A nanobody against a ubiquitin-like domain

The target, a ubiquitin-like domain-containing protein from Nepetoideae: MEGRATTSGKSRLDQPLQHKTVVAIKSQDGDTAYYRVEREKKIGVLLSIYCKGRNIKKSDVTFIHDGVRIQPTKTFIQLGIKDGDEIDAMVHQNGGGYLC

The starting nanobody: QVQLVESGGGLVQAGGSLRLSCAASGRTSSLKEMGWFRQAPGKEREFVAAIDFRGDIEYYADSVKGRFTISRDNAKNTVYLQMNSLKPEDTAVYYCAATDTDGTLGKGNFTLRYWGQGTQVTVSS

A model of the two together, with the target as the first chain:
């Protein structure tokens, strides 16, 4: 819907867009995964899904949004994550890594 | 022990829309996510979209983000793929897939996946 003056015309089919946001997780090698998530959920669930899909332990990766390490207990709202935002995934390697 | 049946494929003009459905039956209580893959003639099967049941987290291939939306029925083991702004490059057989393991459909080990028979989507220019 264009224009913010029209409020009562939305159908129930528009609810997912109002309650969800798109976020990308981008790895150091340029691999990017796109997710749509419920804004009020804790981000830790998404981070776990990312790690499971790559057989990576959460202790071996650091997630960063806007230069700040993500606390998994925060919601997407609490982190200020907007639609289309990117999260950097920094996978730790033997003998080196990005520690906070 | 899980059966997947796709429906909703067909012929559509570029820029049009289609909605695919996938119904799961059998021992579905252990399923952790369902999703879609596609395969064009002469190409490898590629991931399209999936939804994880434990957090209703949707995830998408780069090529379909913003155009396709995966969803599921609250009470049933049925998932839908709403495909908008279709392009001729989207022409493929679309396969429903599911897993009952801790891996994910989009990445990782694919050995414990259930597959449907596929439904043809053809996008004409």

The site spans the target's strand residues K20, D31 and A33 to E38, loop residues K41 and N55, and a helical face running from V45 to R54. The nanobody meets it with CDR2, CDR3 and nearby framework. Numbering is sequential along each chain, with no antibody scheme applied.

However plausible they look, all structures and binding effects here are computed, not measured. Each round mutates the incumbent, the best design so far.

Round 1. Gain, loss or no change from I57F?

Prediction: Loss. In CDR2, I57 lies against the target's Y35, V37, V45, L46 and I49, a hydrophobic patch between strand and helix. The phenylalanine variant has no reliable pose, so its contacts are unknown. A rigid ring may be too bulky here.

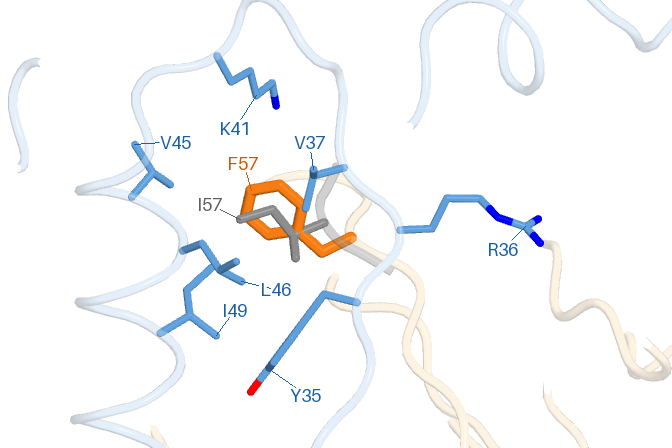
I57F with target Y35, V37, V45, L46 and I49; close-ups show old side chains in gray, new ones in orange and target residues in blue. Each close-up shows one of several predicted models, with close polar atoms joined by dashes; the text follows the consensus of the predictions, so the two can differ.

Round 2. If the R54P variant were built, would it beat the incumbent?

Prediction: Most likely, yes, and it takes over. The binder's R54, in CDR2, puts a positive charge near target K52. Proline makes no lasting contact, but removes that repulsion and restricts the backbone, either of which may help. Binder G55 and D56 gain hydrogen bonds to target K20 and E38 respectively, while binder D52 leaves target I49.

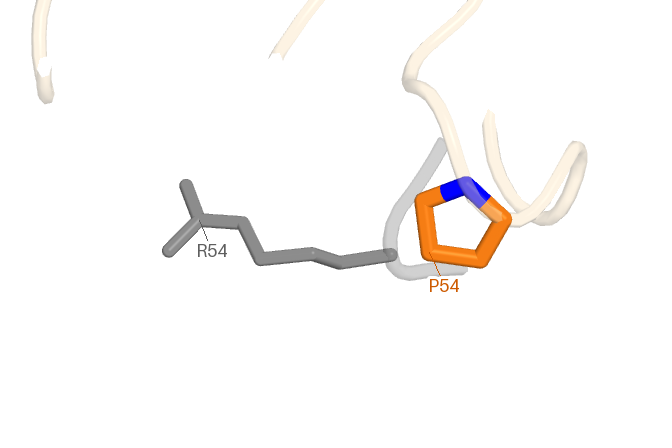
R54P, with the old binder laid onto the new pose and no target residue near enough to draw.

Round 3. How is binding affected by I57T with F110V?

Prediction: Very negatively. The variant cannot be placed with confidence. Threonine brings a hydroxyl to the hydrophobic patch, while F110 in CDR3 only grazes target N55 in the incumbent. That makes position 57 the likelier cause, though the two are not separated.

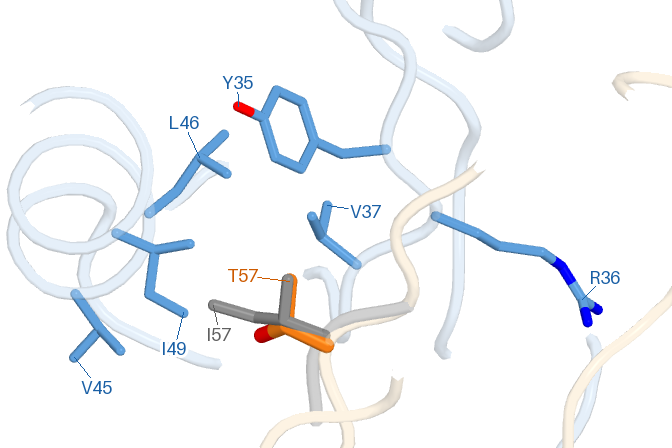
I57T laid onto the earlier pose, with target Y35, V37, V45, L46 and I49.

Round 4. Does the I57V, Y59F variant lose or gain affinity?

Prediction: It loses affinity. Again there is no dependable pose. Valine shortens I57 by one carbon, and phenylalanine removes the hydroxyl from CDR2's Y59, which rests on target Y35 and I49. Either small deletion could be responsible.

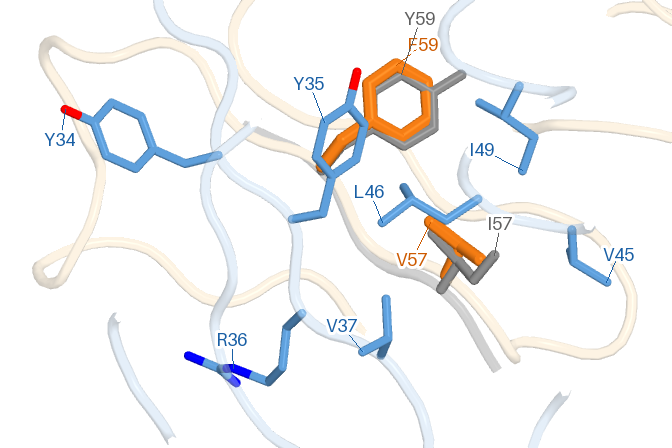
I57V and Y59F with target Y34, Y35, V37, V45, L46 and I49.

Round 5. Where does G55D stand relative to the incumbent?

Prediction: Ahead, and it is carried forward. G55 in CDR2 offers only a backbone hydrogen bond to target K20. Aspartate reaches target K41 and V45, forming a salt bridge with the lysine. The pose shifts: binder D56 trades target E38 and K41 for the K20 bond, and CDR3's D102 pairs with target K52. The benefit may come from both the added side chain and the rearrangement.

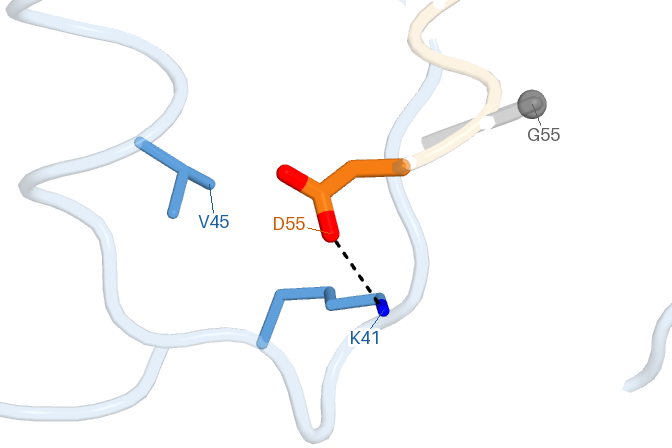
G55D with target K41 and V45, the old binder laid onto the new pose.

Round 6. What happens to binding with G103T?

Prediction: It likely stays put, so G103 remains. This CDR3 glycine just brushes target I49 and G53, and threonine finds no stable partner. Binder D102 loses its salt bridge to target K52, apparently at little cost.

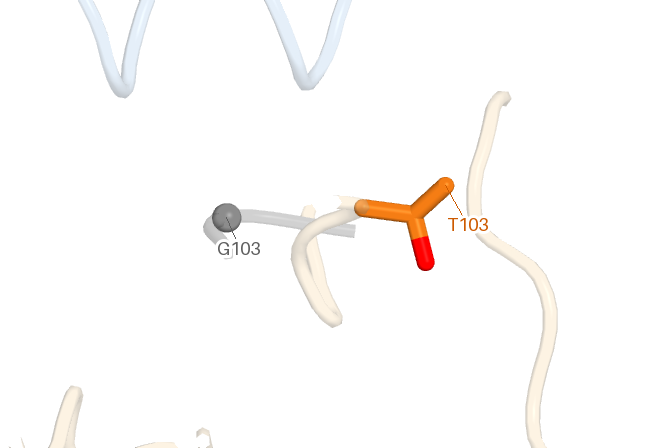
G103T, with the old binder laid onto the new pose and no target residue close enough to show.

Round 7. Gain, loss or no change from D55F?

Prediction: No real change, and D55 stays. Phenylalanine keeps the contact with target V45 but gives up K41. Binder D56 gains a salt bridge to target K20 and Y59 reaches target I49, while I57 loses target V45. Position 55 therefore seems not to require a charge, perhaps because its neighbors compensate.

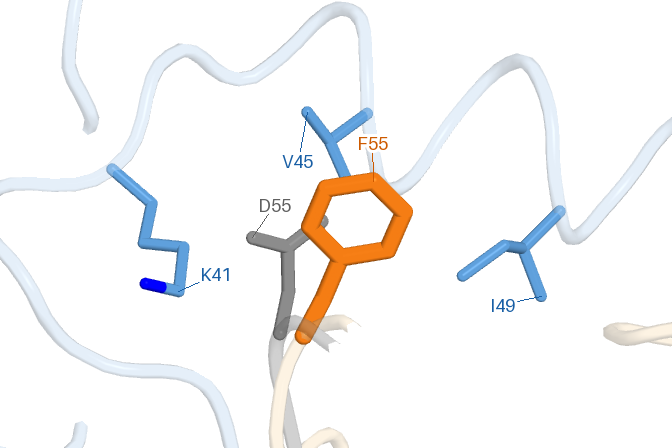
D55F with target K41, V45 and I49.

Round 8. Would a variant carrying L31I and F53L outdo the incumbent?

Prediction: Most likely, yes, and both are kept. Neither position 31 in CDR1 nor 53 in CDR2 holds a target contact before or after, so any effect is presumably indirect, through loop shape. Binder D56 gains a salt bridge to target K20, T104 and G108 engage target G53, and K107 is no longer close to the like-charged target R54. I57 loses target V45.

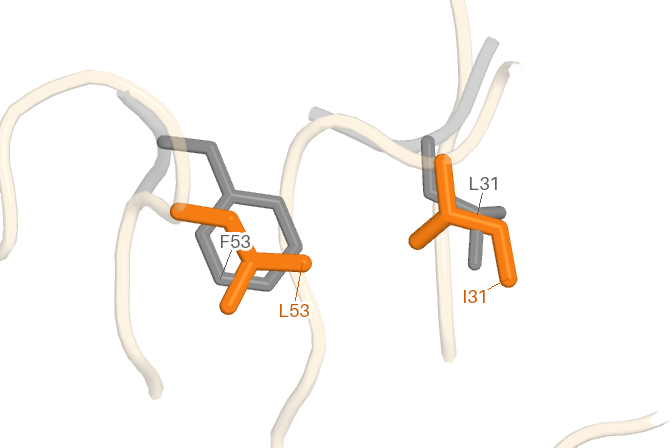
L31I and F53L, with no target residue within drawing range.

Round 9. How does I57L affect binding?

Prediction: Negatively. Leucine touches the same target residues as isoleucine: Y35, V37, L46 and I49. Yet CDR3's G108 and N109 lose their backbone hydrogen bonds to target G53. Moving the side chain's branch point may change how the whole binder sits.

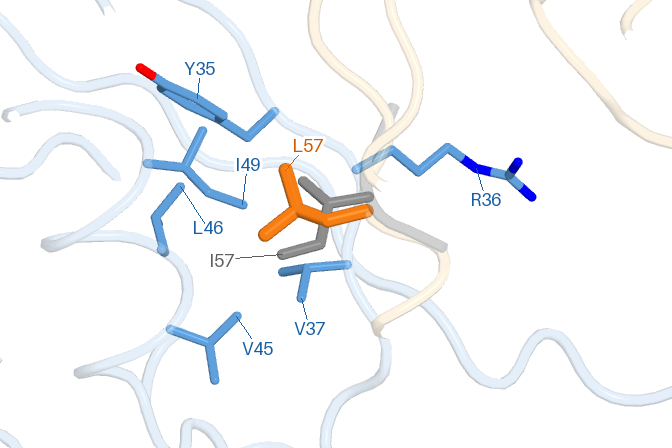
I57L with target Y35, V37, L46 and I49.

Round 10. Is affinity lost or gained with D52V, Y59Q and D102P together?

Prediction: It is gained, giving a new incumbent. Valine at CDR2 position 52 keeps the contact with target I49, plausibly a better partner for it than aspartate. Glutamine still lies on target Y35. Proline gives up D102's hydrogen bond to target K52, against which binder T101 now rests. I57 trades target Y35 for K41 and V45, while the D56 salt bridge and G108 hydrogen bond disappear. No one mutation can claim the credit.

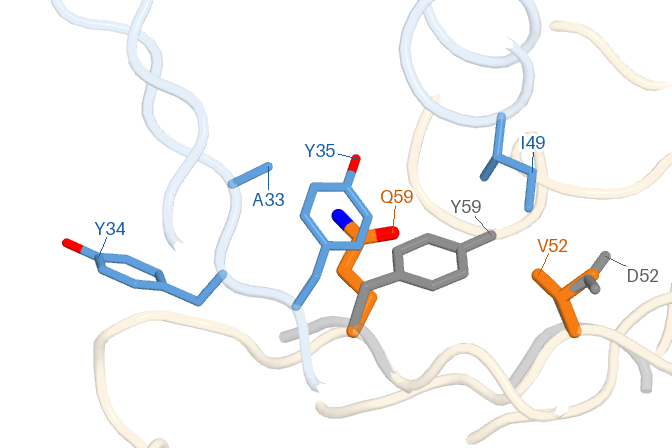
Y59Q and D52V with target A33, Y34, Y35 and I49.

Round 11. Where does the V52I, E58D, N109E variant stand?

Prediction: Far behind the incumbent. Isoleucine still meets target I49, and CDR2's shortened acid at 58 keeps its salt bridges to target K20 and R36. Glutamate, however, loses N109's hydrogen bond to the target K52 backbone and its contacts with G53 and N55. The pose shifts, and binder I57 leaves target K41, V45 and I49 for Y35. Losing both grips on the helix could explain the drop.

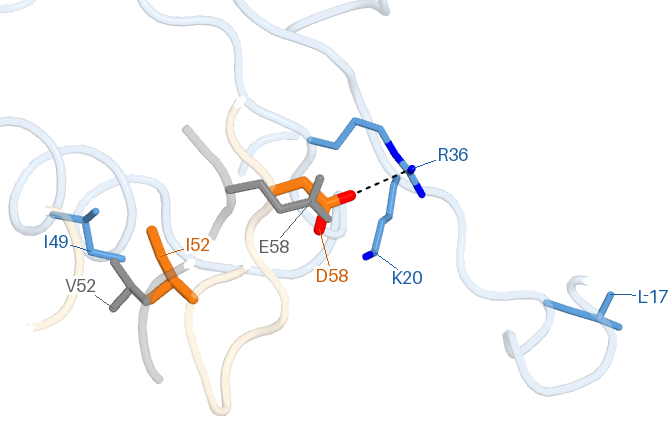
E58D and V52I with target L17, K20, R36 and I49.

Round 12. What happens to binding with Q59Y, K107N and N109V?

Prediction: It likely falls sharply. Tyrosine, like glutamine, contacts target Y35. In CDR3, asparagine loses K107's salt bridge to target D31 and its contact with R54, and valine cannot make N109's side-chain hydrogen bond. Framework Y60 and D62 also lose their hydrogen bonds to target Y34. Both ends of the interface loosen, and the blame cannot be assigned.

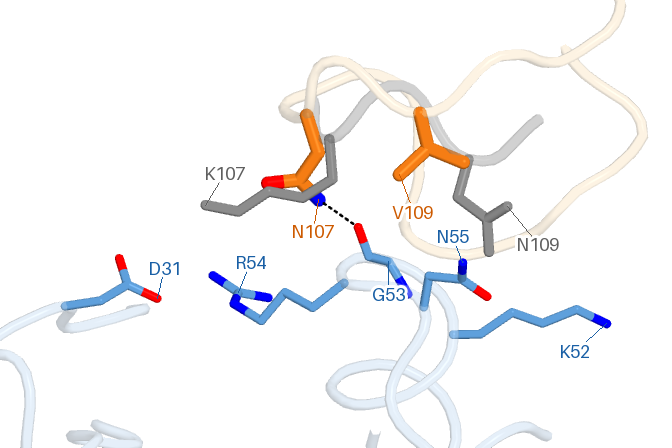
N109V and K107N with target D31, K52, G53, R54 and N55.

Round 13. Gain, loss or no change from T101D?

Prediction: Essentially no change, so T101 stays. Aspartate turns this CDR3 contact with target K52 into a salt bridge, but binder I57 loses target I49 and T104 loses target K52. The charge pair may merely offset the lost packing.

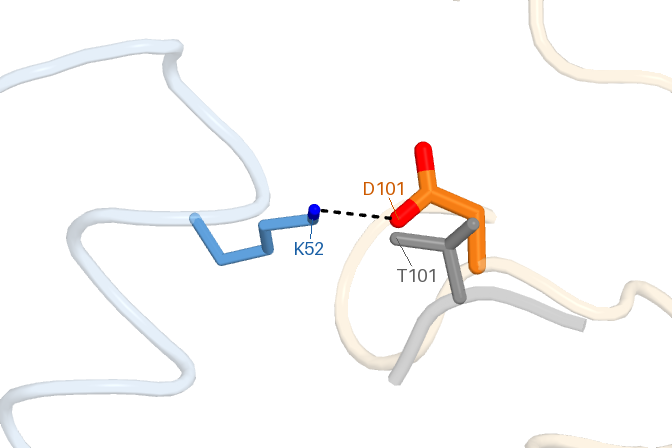
T101D with target K52.

Round 14. Would I57Y with E58D bind better than the incumbent?

Prediction: Probably not; it would fall far short. No trustworthy pose emerges. Tyrosine puts a large ring where isoleucine fits against the hydrophobic patch, echoing round 1. Aspartate shortens the reach toward target K20 and R36, and may contribute too.

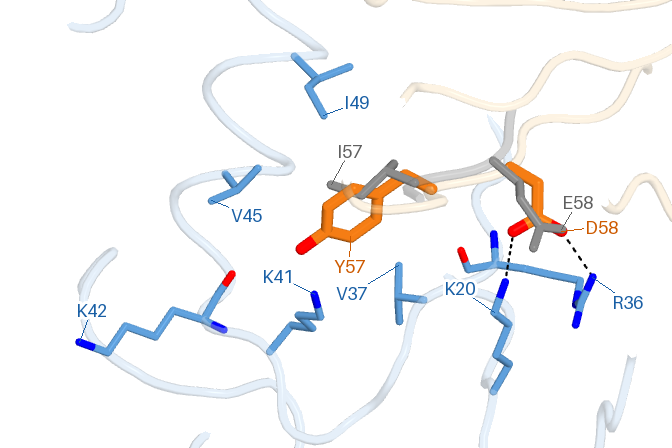
I57Y and E58D with target K20, R36, V37, K41, V45 and I49.

Round 15. How is binding affected by K107Q?

Prediction: It isn't, really, and K107 is retained. Glutamine stays against target G53 and R54, shedding both the attraction to D31 and the repulsion from R54, which may cancel. Binder T104 loses target K52. The lost salt bridge alone seems unlikely to explain round 12.

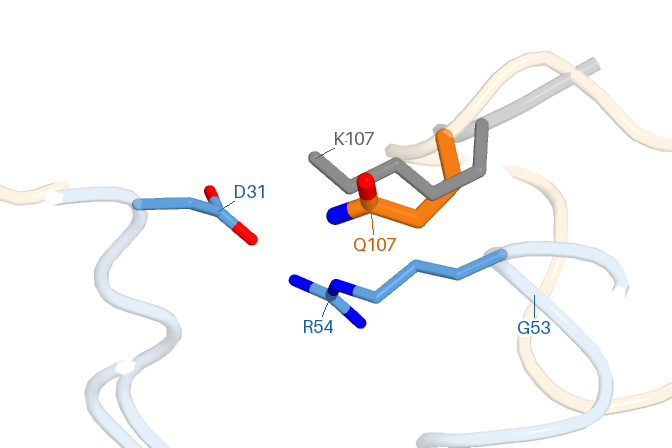
K107Q with target D31, G53 and R54.

Round 16. Does Q59F lose or gain affinity?

Prediction: It loses a great deal. Phenylalanine keeps glutamine's contact with target Y35 and adds A33, so the contacts do not explain the drop. A polar group may matter here, although tyrosine has one and accompanies the loss in round 12.

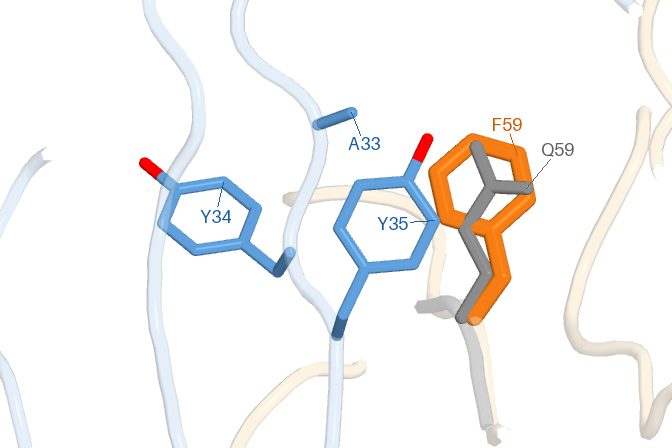
Q59F with target A33, Y34 and Y35.

The best design comes from round 10 and carries L31I, D52V, F53L, R54P, G55D, Y59Q and D102P. It is predicted to bind far better than the start, with a confidently modelled interface.

Its sequence: QVQLVESGGGLVQAGGSLRLSCAASGRTSSIKEMGWFRQAPGKEREFVAAIVLPDDIEQYADSVKGRFTISRDNAKNTVYLQMNSLKPEDTAVYYCAATDTPGTLGKGNFTLRYWGQGTQVTVSS

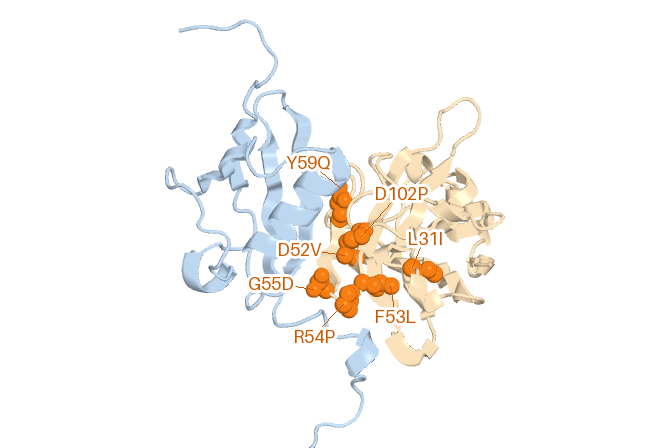
The final complex, with the target pale blue, the binder pale orange and side chains that differ from the start as orange spheres.

The predictions favor a binder centered on isoleucine at 57, against the target's V37, V45, L46 and I49; every variant replacing it fares worse. Around it they favor valine at 52, proline at 54, a side chain reaching target V45 from 55, and glutamine at 59. E58 pairs with target K20 and R36, Y60 and D62 hydrogen-bond to target Y34, and N109 holds the helix end, though none is tested alone. Positions 55, 101 and 107 tolerate the charge changes tried, so an extra salt bridge need not help. The models disfavor rings or leucine at 57, phenylalanine at 59 and, probably, a positive charge at 54 facing target K52.